Our target is a ribosomal protein eL8/eL30/eS12/Gadd45 domain-containing protein from a Clostridiales bacterium, and many members of this family bind RNA. Here is its sequence: MEKQTENSRLLLTLGLAARAGALIYGTDMVCAALRRAKGAPLLVIEASDTSANTRKKLTDKCRHYKVRHIVVPHSMAALGRALGKGALAAVGIVDREFCRAVEKQLDGWRDSDEG

The site lies mostly on two helical stretches of the target. One carries Arg9, Leu12, Leu16 and Arg19; the other carries Arg96, Glu97, Phe98, Arg100 and Lys104, with Asp95 in the loop beside it. So it is a greasy strip with a largely basic rim, broken by two acidic residues.

The binder is a 94-residue minibinder that meets this site mainly through its second and third helices. We start from this design: DEEEEEEEEEEEDEDMTPEELIERFLRRIIHFITIMYEFVIMFYEDVAEALDGGGNPEDIITLFLIYFDLGFDLAGNFFEDFEELLEKIMEKLQ

Folding the sequences together gives this model.
Amino acid sequence: MEKQTENSRLLLTLGLAARAGALIYGTDMVCAALRRAKGAPLLVIEASDTSANTRKKLTDKCRHYKVRHIVVPHSMAALGRALGKGALAAVGIVDREFCRAVEKQLDGWRDSDEG
Amino acid sequence: DEEEEEEEEEEEDEDMTPEELIERFLRRIIHFITIMYEFVIMFYEDVAEALDGGGNPEDIITLFLIYFDLGFDLAGNFFEDFEELLEKIMEKLQ
Repeated sequence: MEKQTENSRLLLTLGLAARAGALIYGTDMVCAALRRAKGAPLLVIEASDTSANTRKKLTDKCRHYKVRHIVVPHSMAALGRALGKGALAAVGIVDREFCRAVEKQLDGWRDSDEG
Repeated sequence: DEEEEEEEEEEEDEDMTPEELIERFLRRIIHFITIMYEFVIMFYEDVAEALDGGGNPEDIITLFLIYFDLGFDLAGNFFEDFEELLEKIMEKLQ
């Protein structure tokens, strides 16, 4: 069981977003969704242990579409488990209210993509 | 930039009839209620799991605090959205 409260809060928020249908799951689906005129991801969350190819693909796509991209300190297994899925490299958040809630939780962290 | 996105949303609202704005408002309320329902279910499940795992009172209190903080954040975001839409509807009805 995860004992760190701050990390649990992020996974909890993502778990709720999943139940509300506010997430896009997986690297390929997220990258495809970034091209949408409506319903595109507003924020992309990537696991900590993704491959270099996955990291580069997501970084390049999010930079191109000017969508915030954050690598969180959770493995693909942990992220998938929290969302009721198998291992997940990435998720996209498409709901404005969940996006703001996740970003508020990350304000105590300096992300590398300040934008 | 992000200002262009915000400006675009405002133009869409100005083109909408009062009936369309009311429908959008009601759909946002339903969405919020759905999220709150899932929130309560998750809360109940997490508390039940913690009790099965030994029921440490400090862990239970921490769960309550985390859930209330998240709930206030989400509700605040939605209420801000509701106020904005309601003001637009009232302007169209004048």

Everything I show, structures and binding effects alike, is computed, and only experiments could confirm it.

Round one makes two substitutions on the binder's third helix: tyrosine in place of Asp73 and tryptophan in place of Leu74. Together they are predicted to diminish binding, so the incumbent stays. In the incumbent, Asp73 forms a salt bridge with the target's Lys104, while Leu74 packs against the target's Phe98 and Ala101. The model finds no trustworthy placement for the altered binder, so the new contacts can't be read. Losing a negative charge beside a lysine may contribute.

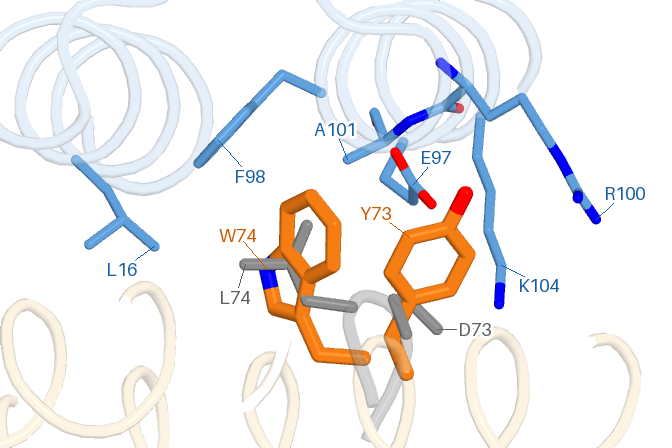
Tyrosine in place of Asp73 and tryptophan in place of Leu74, old side chains gray and new ones orange, near the target's Phe98, Ala101 and Lys104 in blue. The close-ups each come from a single predicted structure, whose polar contacts are dashed; the discussion ignores those that don't recur across predictions.

Round two puts leucine in place of Glu45, on the second helix, and histidine in place of Leu74. The model expects weaker binding from this pair, and neither is kept. Glu45 had a salt bridge with the target's Arg19, which leucine cannot form, and Leu74 had its greasy contacts with Phe98 and Ala101. Again the pose is too uncertain to show what replaces them.

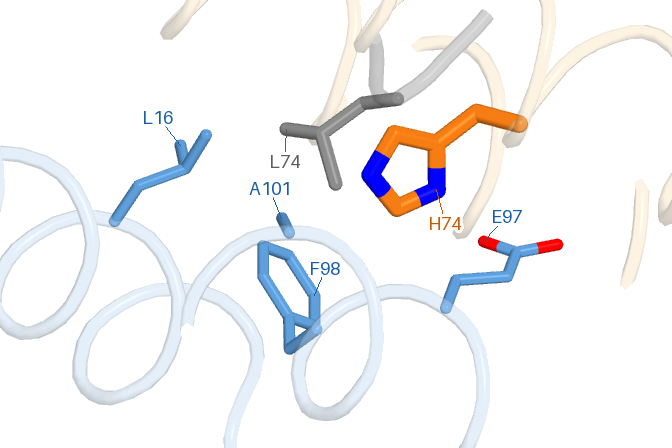
Histidine in place of Leu74, with the target's Leu16, Glu97, Phe98 and Ala101.

In round three, lysine takes the place of Tyr67 and valine the place of Asp81, both on the third helix. This double substitution, too, is predicted to diminish binding, and the incumbent holds. Tyr67 packs on the target's Leu12, a poor partner for a charged lysine. Asp81 pairs with the target's Arg96 but also sits near Glu97, a like charge. With no reliable new pose, we can't divide the blame.

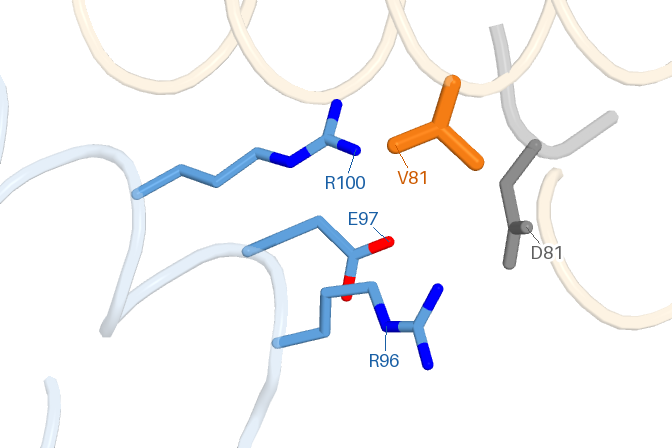
Valine in place of Asp81, with the target's Arg96, Glu97 and Arg100.

Round four returns to that position with a single substitution: lysine in place of Asp81. It is predicted to boost binding by a large margin and becomes the new incumbent. The salt bridge with Arg96 is gone, and Lys81 now has that arginine as a like-charged neighbor. In exchange it packs against the target's Glu97, and the binder's Arg28 gains a salt bridge with the target's Asp95. Swapping repulsion for attraction at Glu97 probably helps.

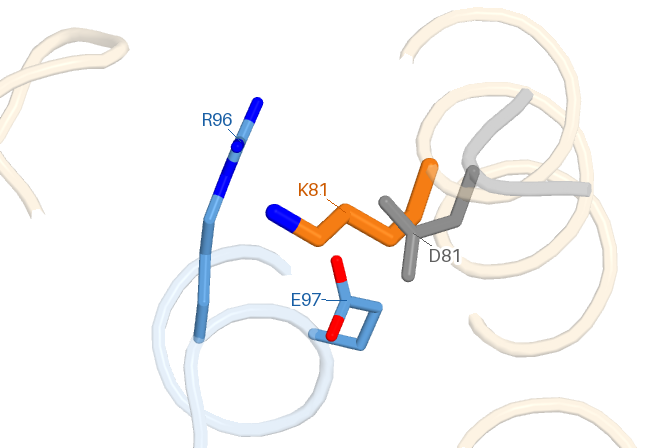
Lysine in place of Asp81, with the target's Arg96 and Glu97.

Round five tries leucine in place of Glu9, on the first helix. Predicted binding hardly moves, and the substitution is not carried forward. Neither side chain has a steady contact with the target, which fits the flat result.

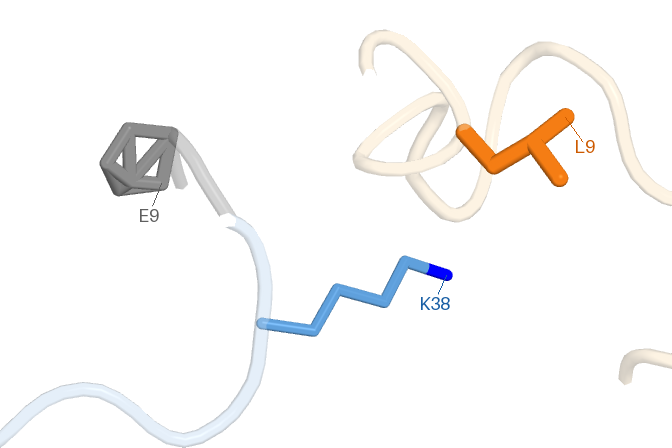
Leucine in place of Glu9, the old binder laid onto the new pose, with the target's Lys38.

Round six is leucine in place of Asp73. Predicted binding falls sharply, and aspartate stays. In the current incumbent, Asp73 bridges to both Arg9 and Lys104 of the target. An uncharged leucine can't answer either one, a likely reason for the drop, though the new pose is not dependable.

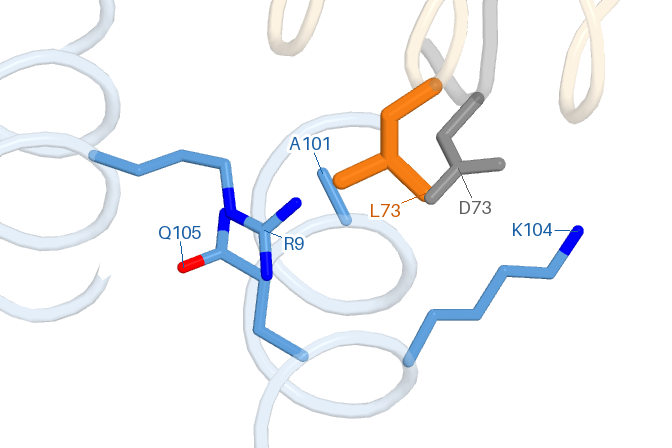
Leucine in place of Asp73, with the target's Arg9, Ala101, Lys104 and Gln105.

Round seven pairs leucine in place of Glu5, on the first helix, with valine in place of Asn77, on the third. The pair is predicted to diminish binding and is dropped. Position 5 has no steady contact before or after. The Asn77 side chain, however, hydrogen-bonds to the backbone of the target's Glu97, and valine can't. Val77 still packs on Glu97 and Arg100 and adds Ala101, but Asp73 loses its salt bridge with Lys104.

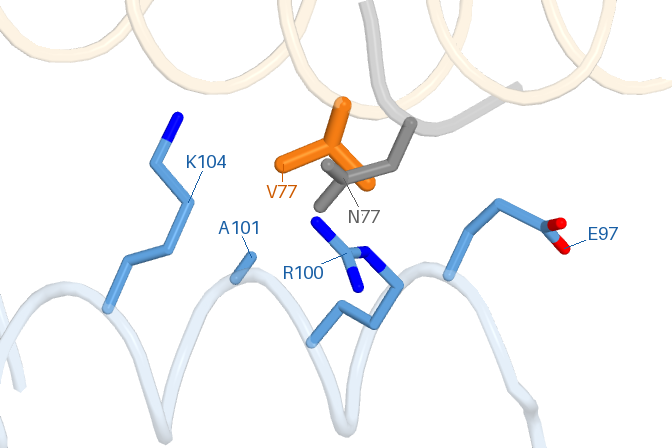
Valine in place of Asn77, with the target's Glu97, Arg100, Ala101 and Lys104.

Round eight brings asparagine in place of Phe39, on the second helix, and methionine in place of Ile66, on the third. Together they are predicted to weaken binding badly, so neither goes forward. Asn39 still touches the target's Leu16, but a polar side chain is a weaker match there. Met66 leaves Arg9 for Thr5, Ser8 and Leu12. Elsewhere, the binder's Arg28 loses its bridge to Asp95, Lys81 its packing on Glu97, and Glu84 its bridge to Arg96; a new hydrogen bond from Asn77 to Lys104 does not make up for it.

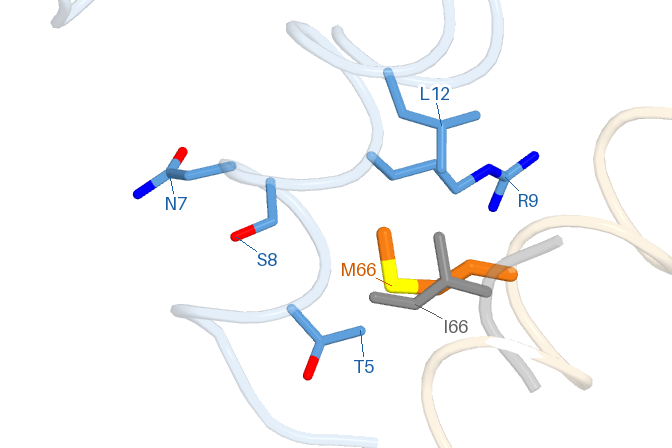
Methionine in place of Ile66, with the target's Thr5, Asn7, Ser8, Arg9 and Leu12.

Round nine is aspartate in place of Glu2, in the loop at the binder's start. The prediction is essentially unchanged, and the incumbent remains. The charge is the same, and position 2 has no steady contact with the target either way.

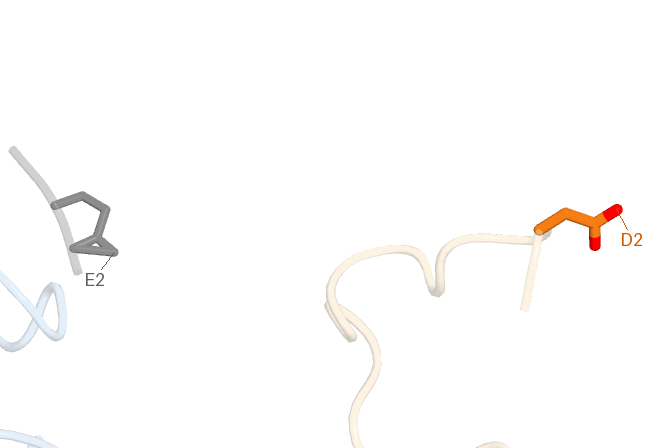
Aspartate in place of Glu2, the old binder laid onto the new pose, with no target residue close enough to draw.

Round ten looks just as gentle: glutamate in place of Asp46, on the second helix. Yet it is predicted to diminish binding severely, and Asp46 stays. All that is lost is a marginal contact with the target's Leu12, and the binder's Glu12 even gains a salt bridge with Lys38. These contacts don't explain the result.

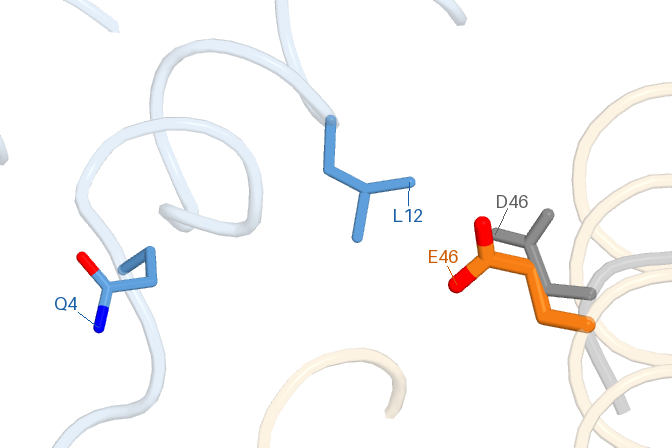
Glutamate in place of Asp46, with the target's Gln4 and Leu12.

Round eleven puts serine in place of Asp73. A steep loss of binding is predicted, and the substitution is rejected. The bridges to the target's Arg9 and Lys104 vanish, leaving only faint contact with Ala101 and Lys104. Serine is polar but has no charge to offer, so polarity alone seems not to be enough.

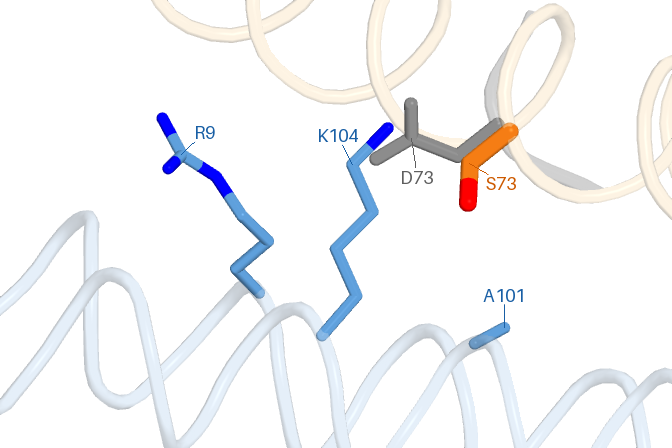
Serine in place of Asp73, with the target's Arg9, Ala101 and Lys104.

Round twelve combines tyrosine in place of Phe78 with lysine in place of Glu84, both on the third helix. Binding is predicted to suffer heavily, and both are discarded. Phe78 packs on the target's Glu97; Glu84 bridges to Arg96, where a lysine would bring like charge instead. The pose is unreliable, so the two effects can't be separated.

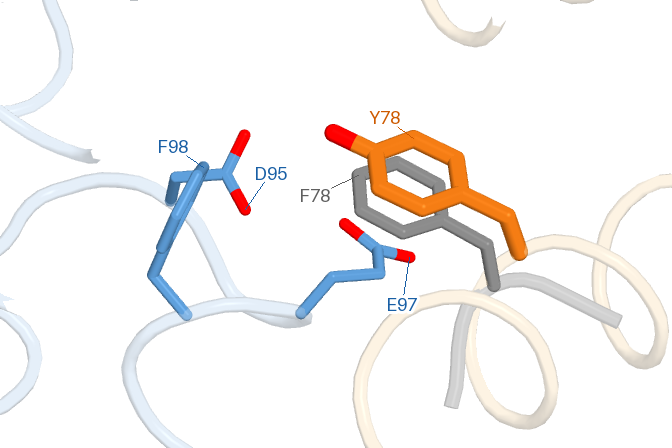
Tyrosine in place of Phe78, with the target's Asp95, Glu97 and Phe98.

Round thirteen sets glutamine in place of Arg28, on the second helix, and proline in place of Glu80, on the third. The forecast is much poorer binding, and the incumbent survives. Arg28 bridges to Asp95 and Glu97, and Glu80 to Arg100, all on the target. Neither replacement carries a charge, and proline also tends to disrupt helices. No clear new pose emerges.

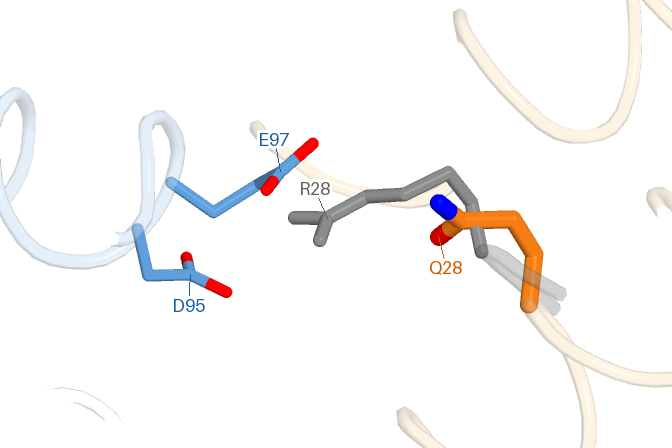
Glutamine in place of Arg28, with the target's Asp95 and Glu97.

Round fourteen offers tryptophan in place of Glu3, in the opening loop, and phenylalanine in place of Glu38, on the second helix. The pair is predicted to boost binding, and both substitutions enter the incumbent. Trp3 has no steady contact. Phe38 gives up a salt bridge with the target's Arg19 but still packs on it, and an aromatic ring can pack well against arginine. That may be the source of the gain, but the pair was never split.

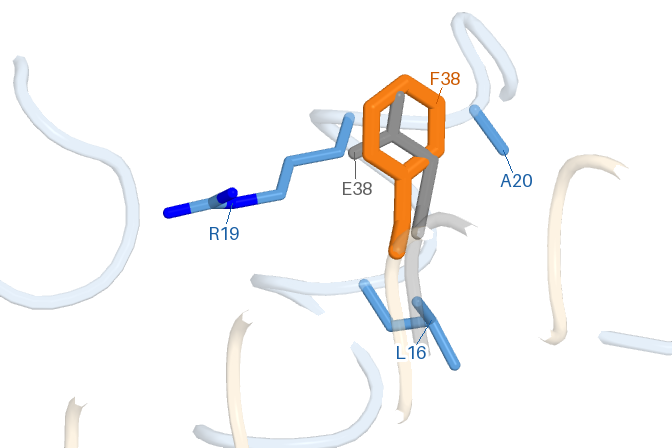
Phenylalanine in place of Glu38, with the target's Leu16, Arg19 and Ala20.

Round fifteen swaps in histidine in place of the new Phe38 and tyrosine in place of Leu70, on the third helix. Predicted binding drops a long way, and both are refused. Phe38 packs on the target's Arg19, and Leu70 on Arg9, Leu12 and Thr13. The bulkier, more polar tyrosine may fit that spot poorly, but the model gives no firm pose to check.

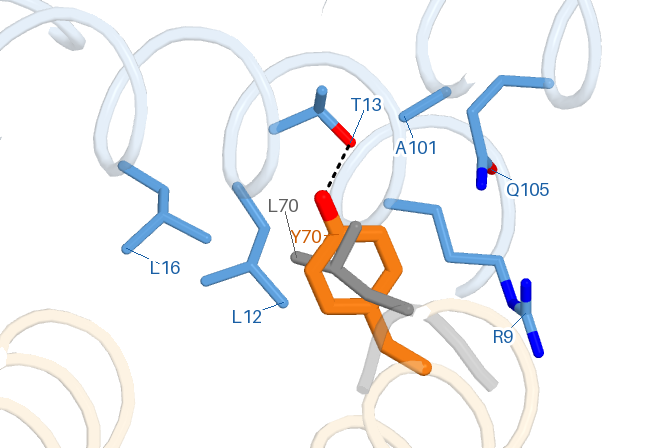
Tyrosine in place of Leu70, with the target's Arg9, Leu12, Thr13, Leu16, Ala101 and Gln105.

Round sixteen joins aspartate in place of Glu2 with leucine in place of Phe78. The model predicts a large loss, and the incumbent is untouched. Asp2 made no real difference alone on an earlier incumbent, so suspicion falls on Phe78, whose ring packs on the target's Glu97. Leucine is greasy but not aromatic. Without a settled pose, that remains a guess.

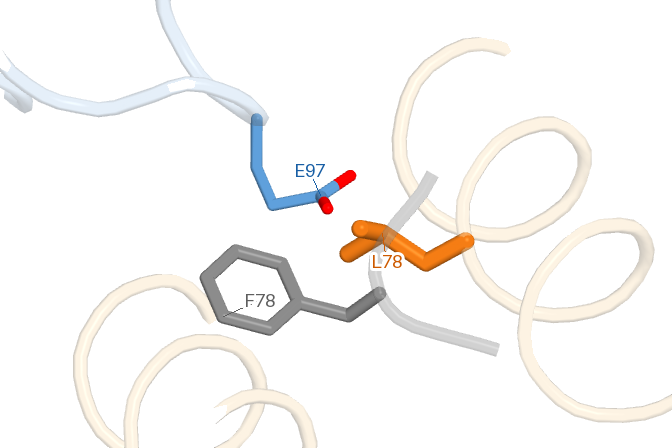
Leucine in place of Phe78, with the target's Glu97.

Round seventeen tests leucine in place of Glu5 again, now with valine in place of Ile35, on the second helix. Together they are predicted to boost binding, and both are carried forward. Leu5 now packs on the target's Leu42, a sensible greasy match. The smaller Val35 keeps Leu16 and Phe98 but lets go of Ala20. The binder's His31 gains a hydrogen bond to Asp95, and Leu74 gains packing on Ala101. Which substitution matters more is unresolved.

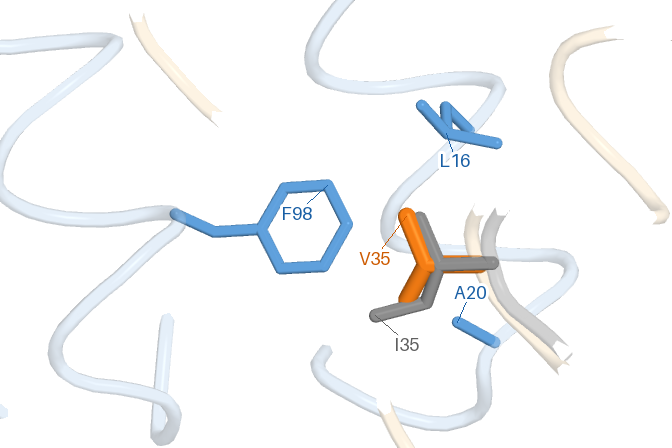
Valine in place of Ile35, with the target's Leu16, Ala20 and Phe98.

Round eighteen has aspartate in place of Glu2 once more, this time with isoleucine in place of Asn77. The pair is predicted to diminish binding, and the incumbent stands. Ile77 packs on the target's Glu97, Arg100 and Ala101, but the hydrogen bond to Glu97's backbone is lost, as it was with valine. Leu74 also loses Phe98 and Ala101, while Phe38 picks up Ala20.

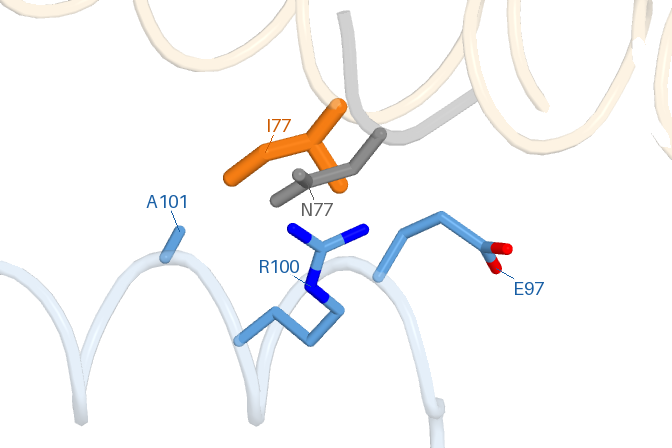
Isoleucine in place of Asn77, with the target's Glu97, Arg100 and Ala101.

That leaves the incumbent from round seventeen as the best design overall, with far stronger predicted binding than the start. It carries Trp3, Leu5, Val35, Phe38 and Lys81: DEWELEEEEEEEDEDMTPEELIERFLRRIIHFITVMYFFVIMFYEDVAEALDGGGNPEDIITLFLIYFDLGFDLAGNFFEKFEELLEKIMEKLQ

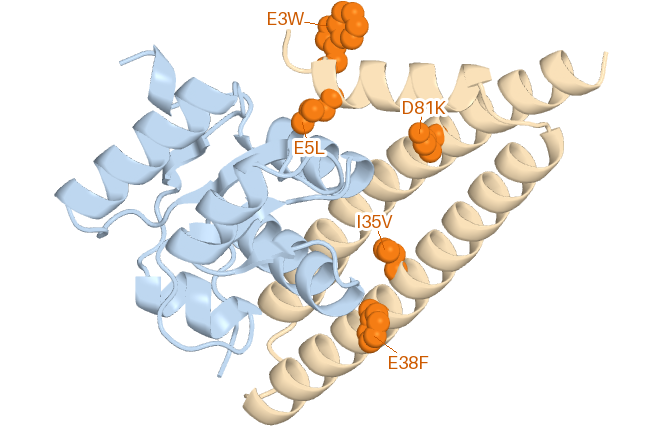
The whole final complex, target pale blue and binder pale orange, with the side chains that differ from the start as orange spheres.

So what does this target want? The predictions favor a greasy core edged with well-placed charge. For the core, they favor Phe39, Met42, Tyr67, Leu70 and Leu74 on the binder, facing the target's Leu12, Leu16, Phe98 and Ala101. Replacements at four of these fared poorly, though always in pairs, and Met42 was never varied.

Position 73 gives the firmest lesson: keep the aspartate for Arg9 and Lys104, since leucine and serine each fail alone. Position 81 favors lysine beside Glu97. Arg28 serves the acidic patch, while Glu45, Glu80 and Glu84 answer the target's arginines; those four rest on paired tests. Asn77 appears to earn its place through its hydrogen bond, since both greasy replacements lose it, and Phe78 seems best left aromatic and nonpolar, again with partners clouding the evidence.

Phe38, Val35 and Leu5 look favorable, but only as parts of winning pairs. Avoid stripping charge that faces opposite charge, and be wary of proline within a contacting helix. Leave Asp46 alone, even though the contacts don't say why.